The surface that the antibody covers on CutA, a divalent-cation tolerance protein from Hyphomicrobium, is made of helical segments and the loops beside them. It mixes acidic and basic side chains with small nonpolar patches, and the binder, an Fv, meets it with both chains. Every structure and binding effect described here is a computational prediction, not a measurement.

Target sequence: MSTNDKPPSRDIEEEPATPAGDVVMIYATFPDRSAALALGRELVEQGLAGCINVLPAMTSIYVWKGETETAEEAVLIAKLSRQGADRAVAHIVANHPYETPAVLVVPVVGGSSDYLNWVVGGTRP

Starting design: VH: QVQLVQSGAEVKKPGASVKVSCKASGYNFLDSYMHWVRQAPGQGLEWIGKIFPFNGYAHFNQKFEDRATLTVDRSTSTVYMELSSLRSEDTAVYYCAKLTPNKNNYWGQGTTVTVSS VL: DIQMTQSPSSLSASVGDRVTITCRTSGNISGYLAWYQQKPGKAPKLLIYNANKLEDAVPSRFSGSGSGTDYTLTISSLQPEDFATYYCQHWDIRSYTFGGGTKVEIK

Computed backbone of the complex, before any changes:
């Protein structure tokens, strides 16, 4: 739902804090901002990510088949439970304009507990 | 080797429903969308919808949203497409397909559905 | 929703001819477009993806071009096996849309 980007408050029946290791970030590159946004929105709506961010521009430099190449791209960052990472990666790959997209799972080693709890709560198993 | 094998031909009366199956093999079934596309005799291709087998989440062509249902049997790696309230204009070949925005698309053999009184 | 207008709806051509088929879209689709070939009684076969990328094992006489709202499939020298119906197809995350098709017939 569109109205709340902030973690909900916790009280009563204290739950153990979500360990940072139970959250990951997925880093994925896209040819343009609109492709990243469209796929990112779907990840959230399907519960495959707790939230996403899109960085609208970056320059990529890499060697491909012996040639140094430069490309202008966008970045999708998705935040989700570690448990859901494989499925989120699969969804991104299955709907990606590139044949071999950069899709990386990055462990979260720390963060605010309210935020970590919120991310896990927004990721469906 | 990716294979999509569909159920056999169906003959139905107007107002009935039809359920076509598509059994997948040769890839990770849960990780790829399965699409359904139909083609009436002498006509073009018409996308019906798609389903993500992992969570059952589906998207439909607006034309079919109120009559089409996609479901998954994970244990048999099978997707089902059901179309209700059949009309004569639903007579078509129905395909399942593993489609991506890039190469490596695979299609089932097609299932002929004939709707006649 | 993006509307796909494919032209011509049919054409007659001889072996060796250069054939051009166009697909016009109602809004900018940023090259997210594929071309398919279909022969009677068979499932469609992907030829071109992302407007201009050739699928593996597709002969180099096939090429795709275009951007924005205007896209073209070209067959540089038509062969006997190329008599078929051709479809453009736009994709996005939630939907897929096919053009109306272009039937290429032997003259």
């Amino acid at each position: 739902m569109s109205t709340n980007d902030k973690p909900p408050s916790r009280d009563i029946e204290e739950e153990p804090a979500t360990p940072a290791g139970d959250v990951v970030m997925i880093y994925a590159t896209f040819p343009d901002r609109s492709a990243a946004l469209a796929l990112g929105r779907e990840l959230v709506e399907q519960g495959l990510a707790g939230c996403i961010n899109v960085l609208p521009a970056m320059t990529s430099i890499y060697v491909w088949k012996g040639e140094t190449e430069t490309a202008e791209e966008a970045v999708l960052i998705a935040k989700l439970s570690r448990q859901g990472a494989d499925r989120a990666v699969a969804h991104i790959v299955a709907n990606h304009p590139y044949e071999t997209p950069a899709v990386l799972v990055v462990p979260v080693v720390g963060g605010s507990s309210d935020y970590l709890n919120w991310v896990v709560g927004g990721t469906r198993p | 080797q990716v294979q999509l094998v569909q159920s056999g031909a169906e003959v139905k009366k107007p107002g009935a429903s039809v359920k076509v199956s598509c059994k997948a093999s040769g890839y990770n079934f849960l990780d790829s969308y399965m699409h359904w596309v139909r083609q009436a005799p002498g006509q073009g291709l018409e996308w019906i919808g798609k389903i993500f087998p992992f969570n059952g989440y589906a998207h439909f062509n607006q034309k079919f949203e109120d009559r089409a249902t996609l479901t998954v049997d994970r244990s048999t790696s099978t997707v089902y497409m059901e179309l209700s309230s059949l009309r004569s204009e639903d007579t078509a070949v129905y395909y399942c397909a593993k489609l991506t925005p890039n190469k490596n698309n695979y299609w089932g053999q097609g299932t002929t559905v004939t709707v006649s009184s | 929703d993006i509307q796909m207008t494919q032209s011509p709806s049919s054409l007659s051509a001889s072996v060796g001819d250069r054939v051009t088929i166009t697909c016009r879209t109602s809004g900018n689709i940023s090259g997210y477009l594929a071309w398919y070939q279909q022969k009677p009684g068979k499932a469609p076969k992907l030829l071109i993806y992302n407007a201009n990328k050739l699928e593996d094992a597709v002969p180099s006489r096939f090429s795709g071009s275009g951007s924005g709202t205007d896209y073209t499939l070209t067959i540089s020298s038509l062969q006997p096996e190329d008599f078929a119906t051709y479809y453009c197809q736009h994709w996005d995350i939630r939907s897929y849309t096919f053009g109306g098709g272009t039937k290429v017939e032997i003259k």

Numbering runs sequentially along each chain. Binder residues are marked heavy-chain or light-chain, and unmarked residues belong to the target. Each trial is made on, and compared with, the template, meaning the best design at that point.

## Trial 1: heavy-chain Thr100

With valine in place of heavy-chain Thr100, predicted affinity falls sharply. This CDR-H3 threonine only grazes Ala94, yet the variant cannot be placed reliably on the target. So slight a contact does not explain the loss. Valine has nearly the same shape but no hydroxyl, which may be needed to organize the loop.

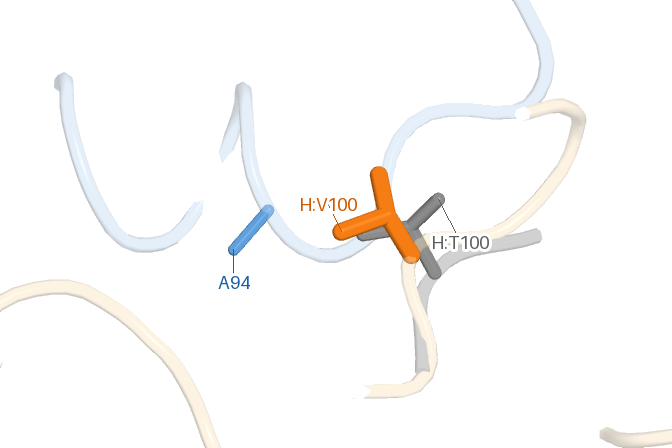
Valine in place of heavy-chain Thr100, overlaid on the template's pose near Ala94, with the old side chain gray, the new one orange and the target blue. Throughout, dashed lines are the polar contacts of just the one model drawn; the text follows the consensus of the predictions, so the two can differ.

## Trial 2: heavy-chain Pro101

Per the model, binding with tyrosine in place of heavy-chain Pro101 moves far downward. The CDR-H3 proline nestles against Asn95, His96 and Pro97, whereas the variant finds no dependable binding mode. Tyrosine is much larger and frees a backbone that proline restrains, so crowding or a changed loop shape could be responsible.

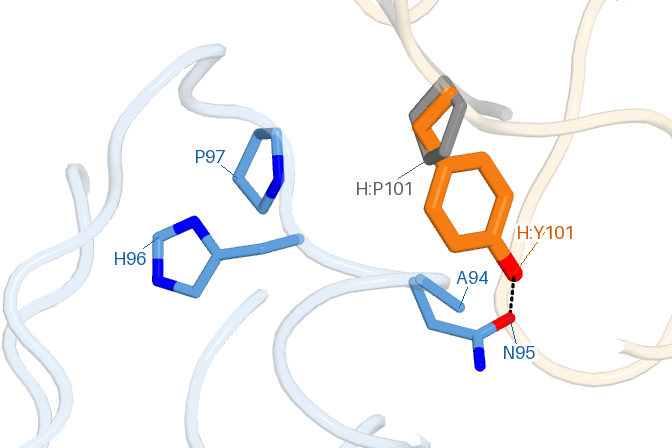
Tyrosine in place of heavy-chain Pro101, with target residues Ala94 to Pro97.

## Trial 3: heavy-chain Leu30 and Asp31

Predicted affinity stays about the same with glutamate in place of both heavy-chain Leu30 and Asp31, in CDR-H1. The leucine's contact with Arg87 disappears, but heavy-chain Glu31 keeps the aspartate's salt bridge to Arg87 and its contact with Ala90. Elsewhere, heavy-chain Phe54 leaves Leu48 and light-chain Tyr49 stops leaning on Glu99. The conserved charge pair may be what matters here. The template is unchanged.

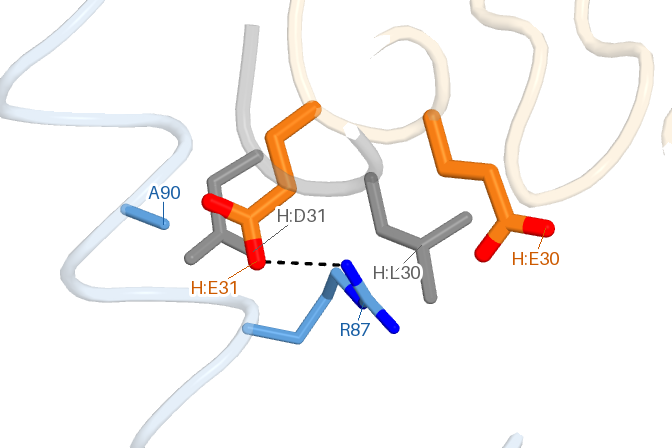
Glutamate in place of heavy-chain Leu30 and Asp31, with Arg87 and Ala90.

## Trial 4: heavy-chain Tyr33 and Thr100

The computed effect of tryptophan in place of heavy-chain Tyr33, with serine in place of heavy-chain Thr100, is a large reduction in binding. The CDR-H1 tyrosine hydrogen-bonds to Gln46 and His91 and rests against His91 and Asn95; the variant's position is uncertain. Tryptophan adds bulk and lacks the hydroxyl, but the threonine has already proved sensitive, so either mutation could be at fault.

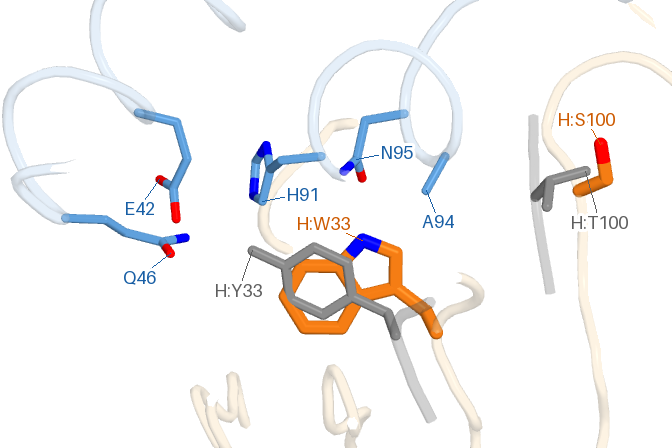
Tryptophan in place of heavy-chain Tyr33 and serine in place of heavy-chain Thr100, with Glu42, Gln46, His91, Ala94 and Asn95.

## Trial 5: light-chain Arg94

Putting threonine in place of light-chain Arg94 greatly decreases predicted affinity. From CDR-L3, the arginine forms salt bridges with Glu42 and Glu45, neighbors on one face of a helix. Threonine is short and neutral, presumably unable to serve this acidic pair, and no convincing complex emerges.

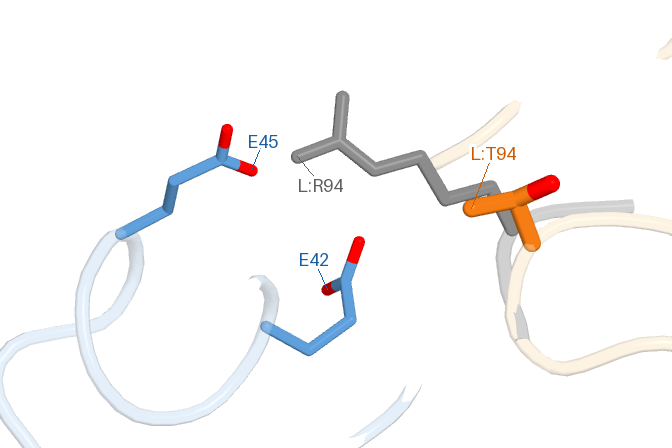
Threonine in place of light-chain Arg94, with Glu42 and Glu45.

## Trial 6: heavy-chain Gly56 and light-chain Tyr32

With aspartate in place of heavy-chain Gly56 and methionine in place of light-chain Tyr32, affinity will probably increase. The CDR-L1 tyrosine hydrogen-bonds to Asp32 and touches Pro97. Methionine gives up that bond but lies across Pro31, Ala35 and Pro97, a nonpolar patch suited to a flexible, hydrophobic side chain.

Neither glycine nor aspartate at the CDR-H2 position holds a lasting contact, although the adjacent heavy-chain Tyr57 gains a hydrogen bond to Glu42 and settles against Glu42 and Glu45. Heavy-chain Asp31, Phe54 and Lys103 lose close packing with Ala90, Leu48 and Glu99, respectively. The credit cannot be divided, and both mutations enter the template.

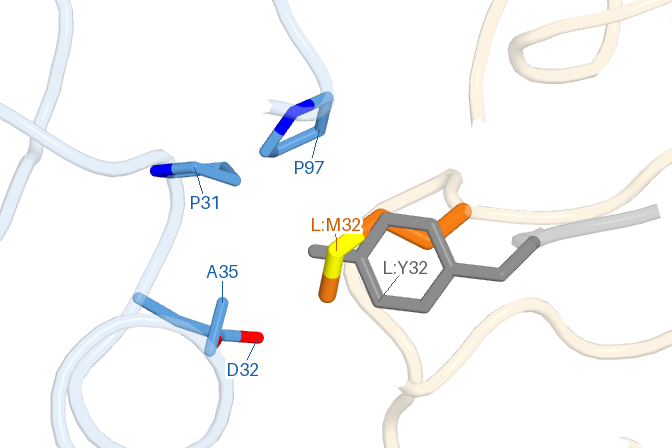
Methionine in place of light-chain Tyr32, with target residues Pro31, Asp32, Ala35 and Pro97.

## Trial 7: heavy-chain Asn102

Modelled binding with arginine in place of heavy-chain Asn102 moves upward. In the template, this CDR-H3 asparagine hydrogen-bonds to the backbone of His96 and touches Glu99. Arginine keeps both interactions, adds backbone hydrogen bonds to Val93 and Tyr98, and lies along Pro97, while light-chain Tyr49 loses its packing with Glu99. A long, positive donor likely suits the carbonyl oxygens exposed where the helix ends. The arginine joins the template.

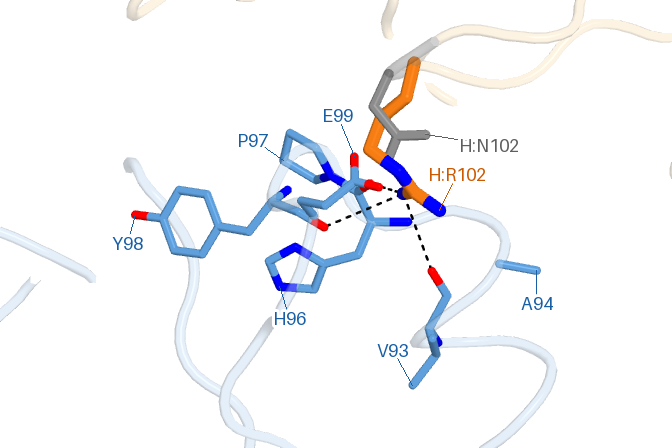
Arginine in place of heavy-chain Asn102, with Val93, His96, Pro97, Tyr98 and Glu99.

## Trial 8: heavy-chain Tyr33 and light-chain Ile29

Predicted affinity goes down steeply with lysine in place of heavy-chain Tyr33 and valine in place of light-chain Ile29. The tyrosine now hydrogen-bonds to Glu42 as well as Gln46 and His91, while the CDR-L1 isoleucine merely brushes Asp32. The variant has no trustworthy placement. Losing the tyrosine's ring and hydroxyl is the likelier cause, though the valine is not tested alone.

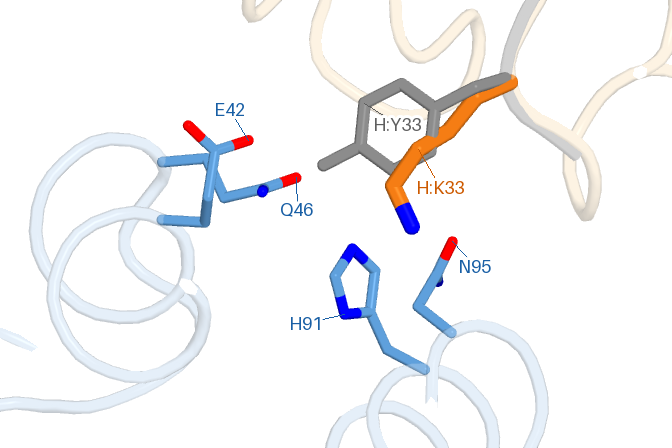
Lysine in place of heavy-chain Tyr33, overlaid on the template's pose, with Glu42, Gln46, His91 and Asn95.

## Trial 9: light-chain Arg94

The expected effect of tyrosine in place of light-chain Arg94 is a severe reduction in binding. Besides its salt bridges, the arginine now lies against Ala38, Arg41 and Glu42. Tyrosine would relieve the repulsion from Arg41, yet the variant does not dock convincingly. As with threonine, the missing positive charge beside Glu42 and Glu45 is a plausible cause.

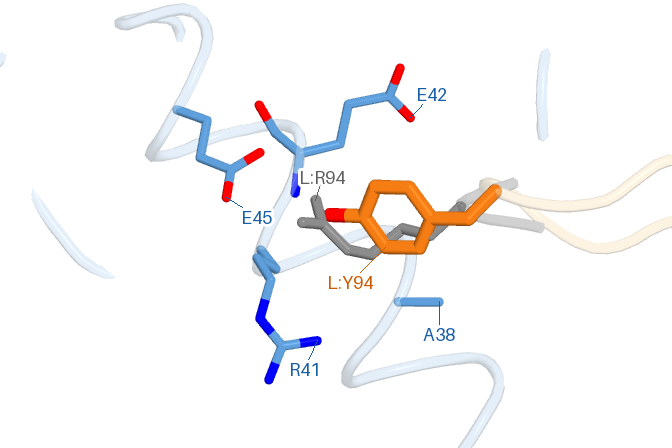
Tyrosine in place of light-chain Arg94, with Ala38, Arg41, Glu42 and Glu45.

## Trial 10: light-chain Ile93

Proline in place of light-chain Ile93 hardly alters predicted affinity. The CDR-L3 isoleucine touches Ala38, Leu39, Glu42 and Asn95, of which proline keeps only Ala38. Light-chain Trp91 gains contact with Pro97, and heavy-chain Tyr33 loses its hydrogen bond to Glu42. The isoleucine's broad contact thus seems dispensable, or else is offset by a stiffer loop. The template keeps isoleucine.

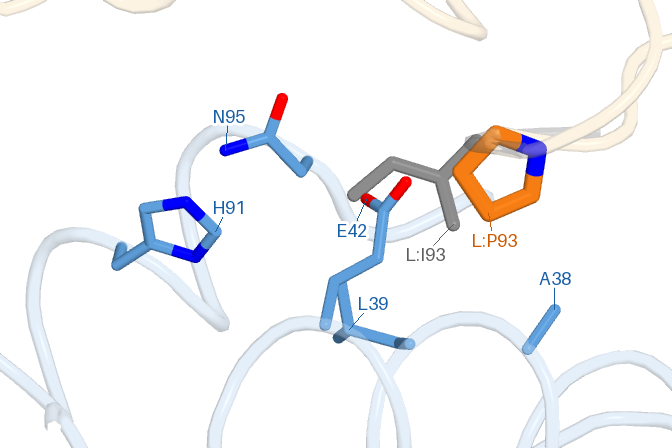
Proline in place of light-chain Ile93, with Ala38, Leu39, Glu42 and Asn95.

## Trial 11: heavy-chain Arg102 and light-chain Ser30

With lysine in place of heavy-chain Arg102 and asparagine in place of light-chain Ser30, affinity will probably stay put. Lysine retains the backbone hydrogen bonds to Val93, His96 and Tyr98 and the contact with Glu99, but leaves Pro97. In CDR-L1, asparagine keeps the serine's bond to Asp32 and adds another to the Pro31 backbone. Both appear to preserve the essential chemistry, though small effects could cancel. Neither is carried forward.

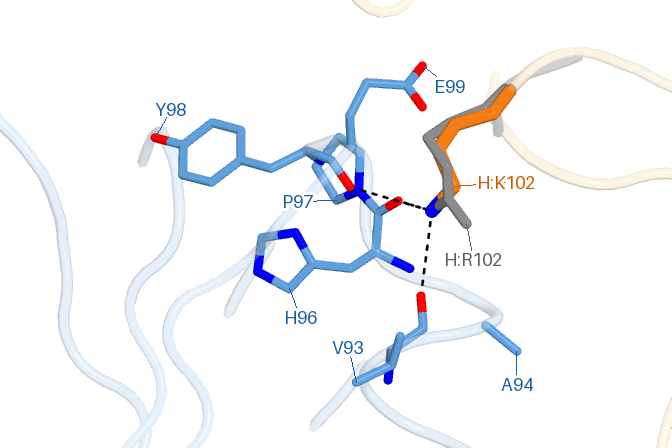
Lysine in place of heavy-chain Arg102, with Val93, His96, Pro97, Tyr98 and Glu99.

## Trial 12: heavy-chain Asn55 and light-chain Ile93

According to the model, serine in place of heavy-chain Asn55, with alanine in place of light-chain Ile93, moves binding downward. The CDR-H2 serine still hydrogen-bonds to Gln46. Alanine keeps Ala38 and Leu39 but no longer reaches Glu42 or Asn95, and light-chain Asp92 comes up against Ala38. Since proline sheds even more contact without penalty, lost packing alone is a poor explanation, and the cause remains open.

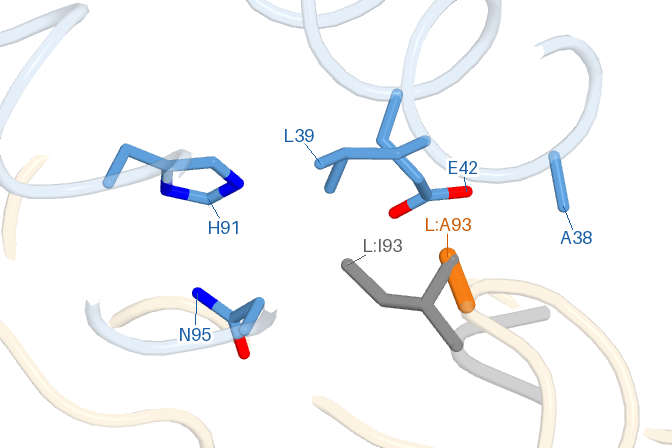
Alanine in place of light-chain Ile93, with Ala38, Leu39, Glu42 and Asn95.

## Trial 13: heavy-chain Tyr57

Predicted affinity for the variant with phenylalanine in place of heavy-chain Tyr57 drops a long way. This CDR-H2 tyrosine lies against Glu42, Glu45 and Gln46 and hydrogen-bonds to both glutamates. Only the hydroxyl is removed, yet the complex can no longer be modelled with confidence. The acidic patch apparently needs a donor as well as a ring.

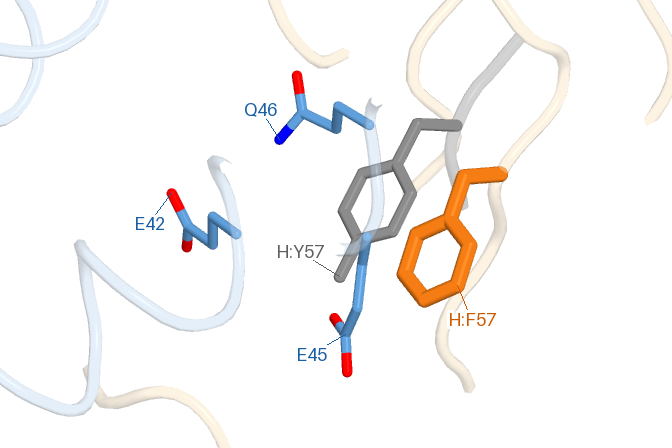
Phenylalanine in place of heavy-chain Tyr57, with Glu42, Glu45 and Gln46.

## Trial 14: light-chain Ser30 and Asp92

The computed effect of histidine in place of light-chain Ser30, with serine in place of light-chain Asp92, is a reduction in binding. Histidine keeps the bond to Asp32 and presses against Pro31 and Asp32, while the CDR-L3 serine loses the aspartate's faint touch on Ala38. Light-chain Trp91 and Ile93 gain contact with Pro97 and Ala35, respectively. However, heavy-chain Tyr57 loses its bond to Glu42, and heavy-chain Pro101 parts from His96 and Pro97. Either mutation may shift the Fv at the heavy chain's expense.

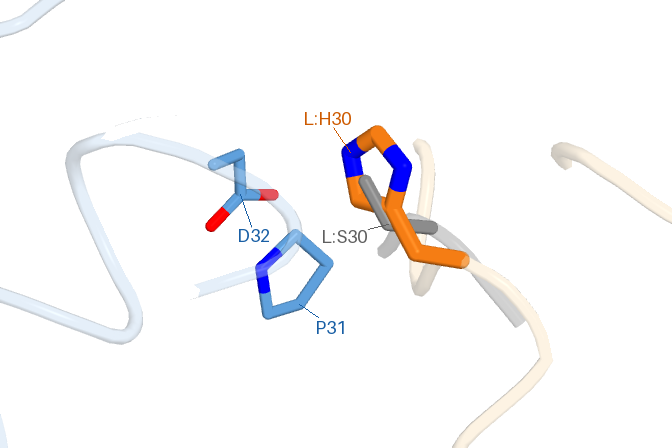
Histidine in place of light-chain Ser30, with Pro31 and Asp32.

## Trial 15: heavy-chain Asp31

Glutamine in place of heavy-chain Asp31 decreases predicted affinity. The salt bridge to Arg87 vanishes, and no stable contact replaces it. Glutamate, nearly the same shape as glutamine, keeps that bridge in trial 3, which suggests that charge counts for more than length here.

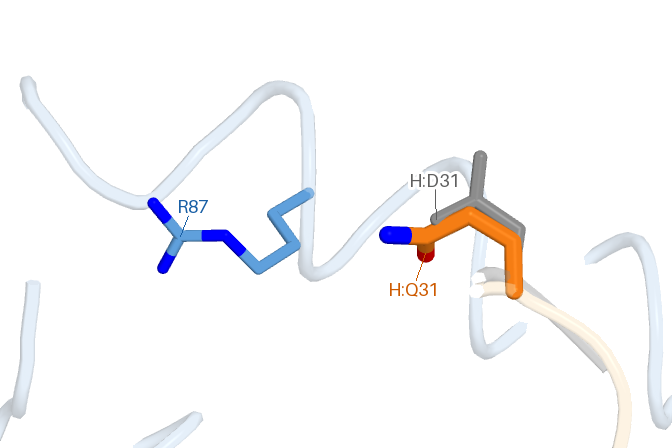
Glutamine in place of heavy-chain Asp31, with Arg87.

## Trial 16: heavy-chain Phe54

With tryptophan in place of heavy-chain Phe54, affinity is expected to remain much the same. The CDR-H2 phenylalanine rests against Arg87 and Pro125. Tryptophan keeps only Arg87, and heavy-chain Arg102 loses its bond to the Val93 backbone. Either aromatic face seems adequate against the arginine, and the template keeps phenylalanine.

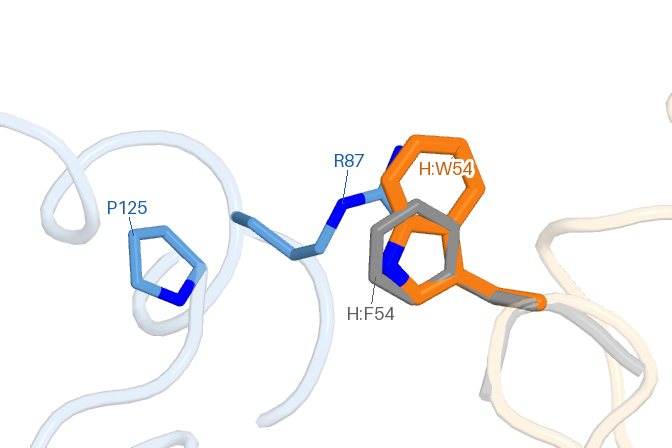
Tryptophan in place of heavy-chain Phe54, with Arg87 and Pro125.

## Trial 17: heavy-chain Phe54 and light-chain Arg94

Modelled binding with valine in place of heavy-chain Phe54 and lysine in place of light-chain Arg94 moves sharply downward. No reliable complex is found. Valine removes the ring beside Arg87 and Pro125. Lysine keeps the charge but lacks the broad guanidinium group that can span Glu42 and Glu45. Either loss could account for the result.

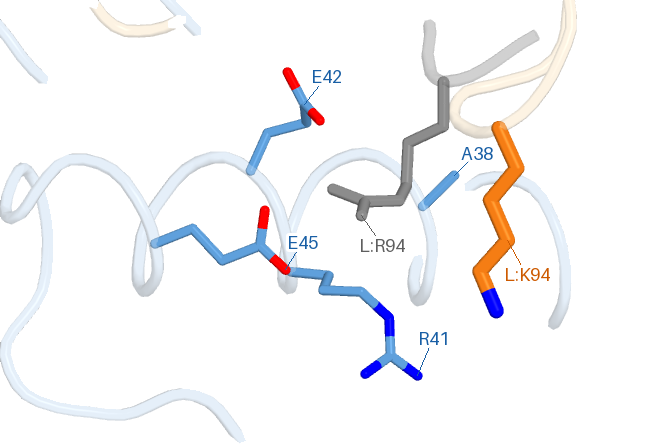
Lysine in place of light-chain Arg94, overlaid on the template's pose, with Ala38, Arg41, Glu42 and Glu45.

## The resulting design

The best design is the template from trial 7, with aspartate in place of heavy-chain Gly56, arginine in place of heavy-chain Asn102 and methionine in place of light-chain Tyr32. Its predicted binding is far better than that of the starting design, and its interface is modelled with moderate confidence.

Final design: VH: QVQLVQSGAEVKKPGASVKVSCKASGYNFLDSYMHWVRQAPGQGLEWIGKIFPFNDYAHFNQKFEDRATLTVDRSTSTVYMELSSLRSEDTAVYYCAKLTPRKNNYWGQGTTVTVSS VL: DIQMTQSPSSLSASVGDRVTITCRTSGNISGMLAWYQQKPGKAPKLLIYNANKLEDAVPSRFSGSGSGTDYTLTISSLQPEDFATYYCQHWDIRSYTFGGGTKVEIK

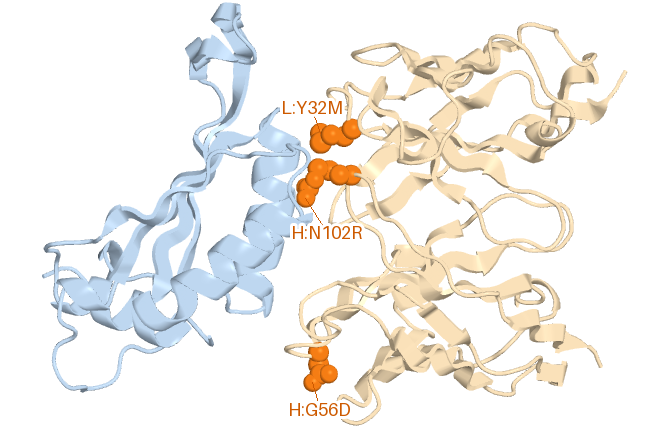
The whole final complex, with the target pale blue, the binder pale orange and the side chains that differ from the start as orange spheres.

The predictions favor positive charge and hydroxyl donors around Glu42 and Glu45. Light-chain Arg94 and heavy-chain Tyr57 engage both glutamates, heavy-chain Lys50 pairs with Glu42, and heavy-chain Tyr33 links Glu42 to Gln46 and His91. For the backbone of Val93, His96 and Tyr98, they favor a long, basic side chain at heavy-chain 102, with heavy-chain Thr100 and Pro101 intact beside it. Arg87 is best met by an acid at heavy-chain 31 and, probably, an aromatic ring at heavy-chain 54. Methionine at light-chain 32 suits Pro31, Ala35 and Pro97, although its benefit is seen only together with heavy-chain Asp56.

The changes to avoid, on these predictions, are neutralizing light-chain Arg94 or heavy-chain Asp31, removing the hydroxyl of heavy-chain Tyr57 or Thr100, putting a bulky residue in place of heavy-chain Pro101 and, less certainly, replacing heavy-chain Tyr33.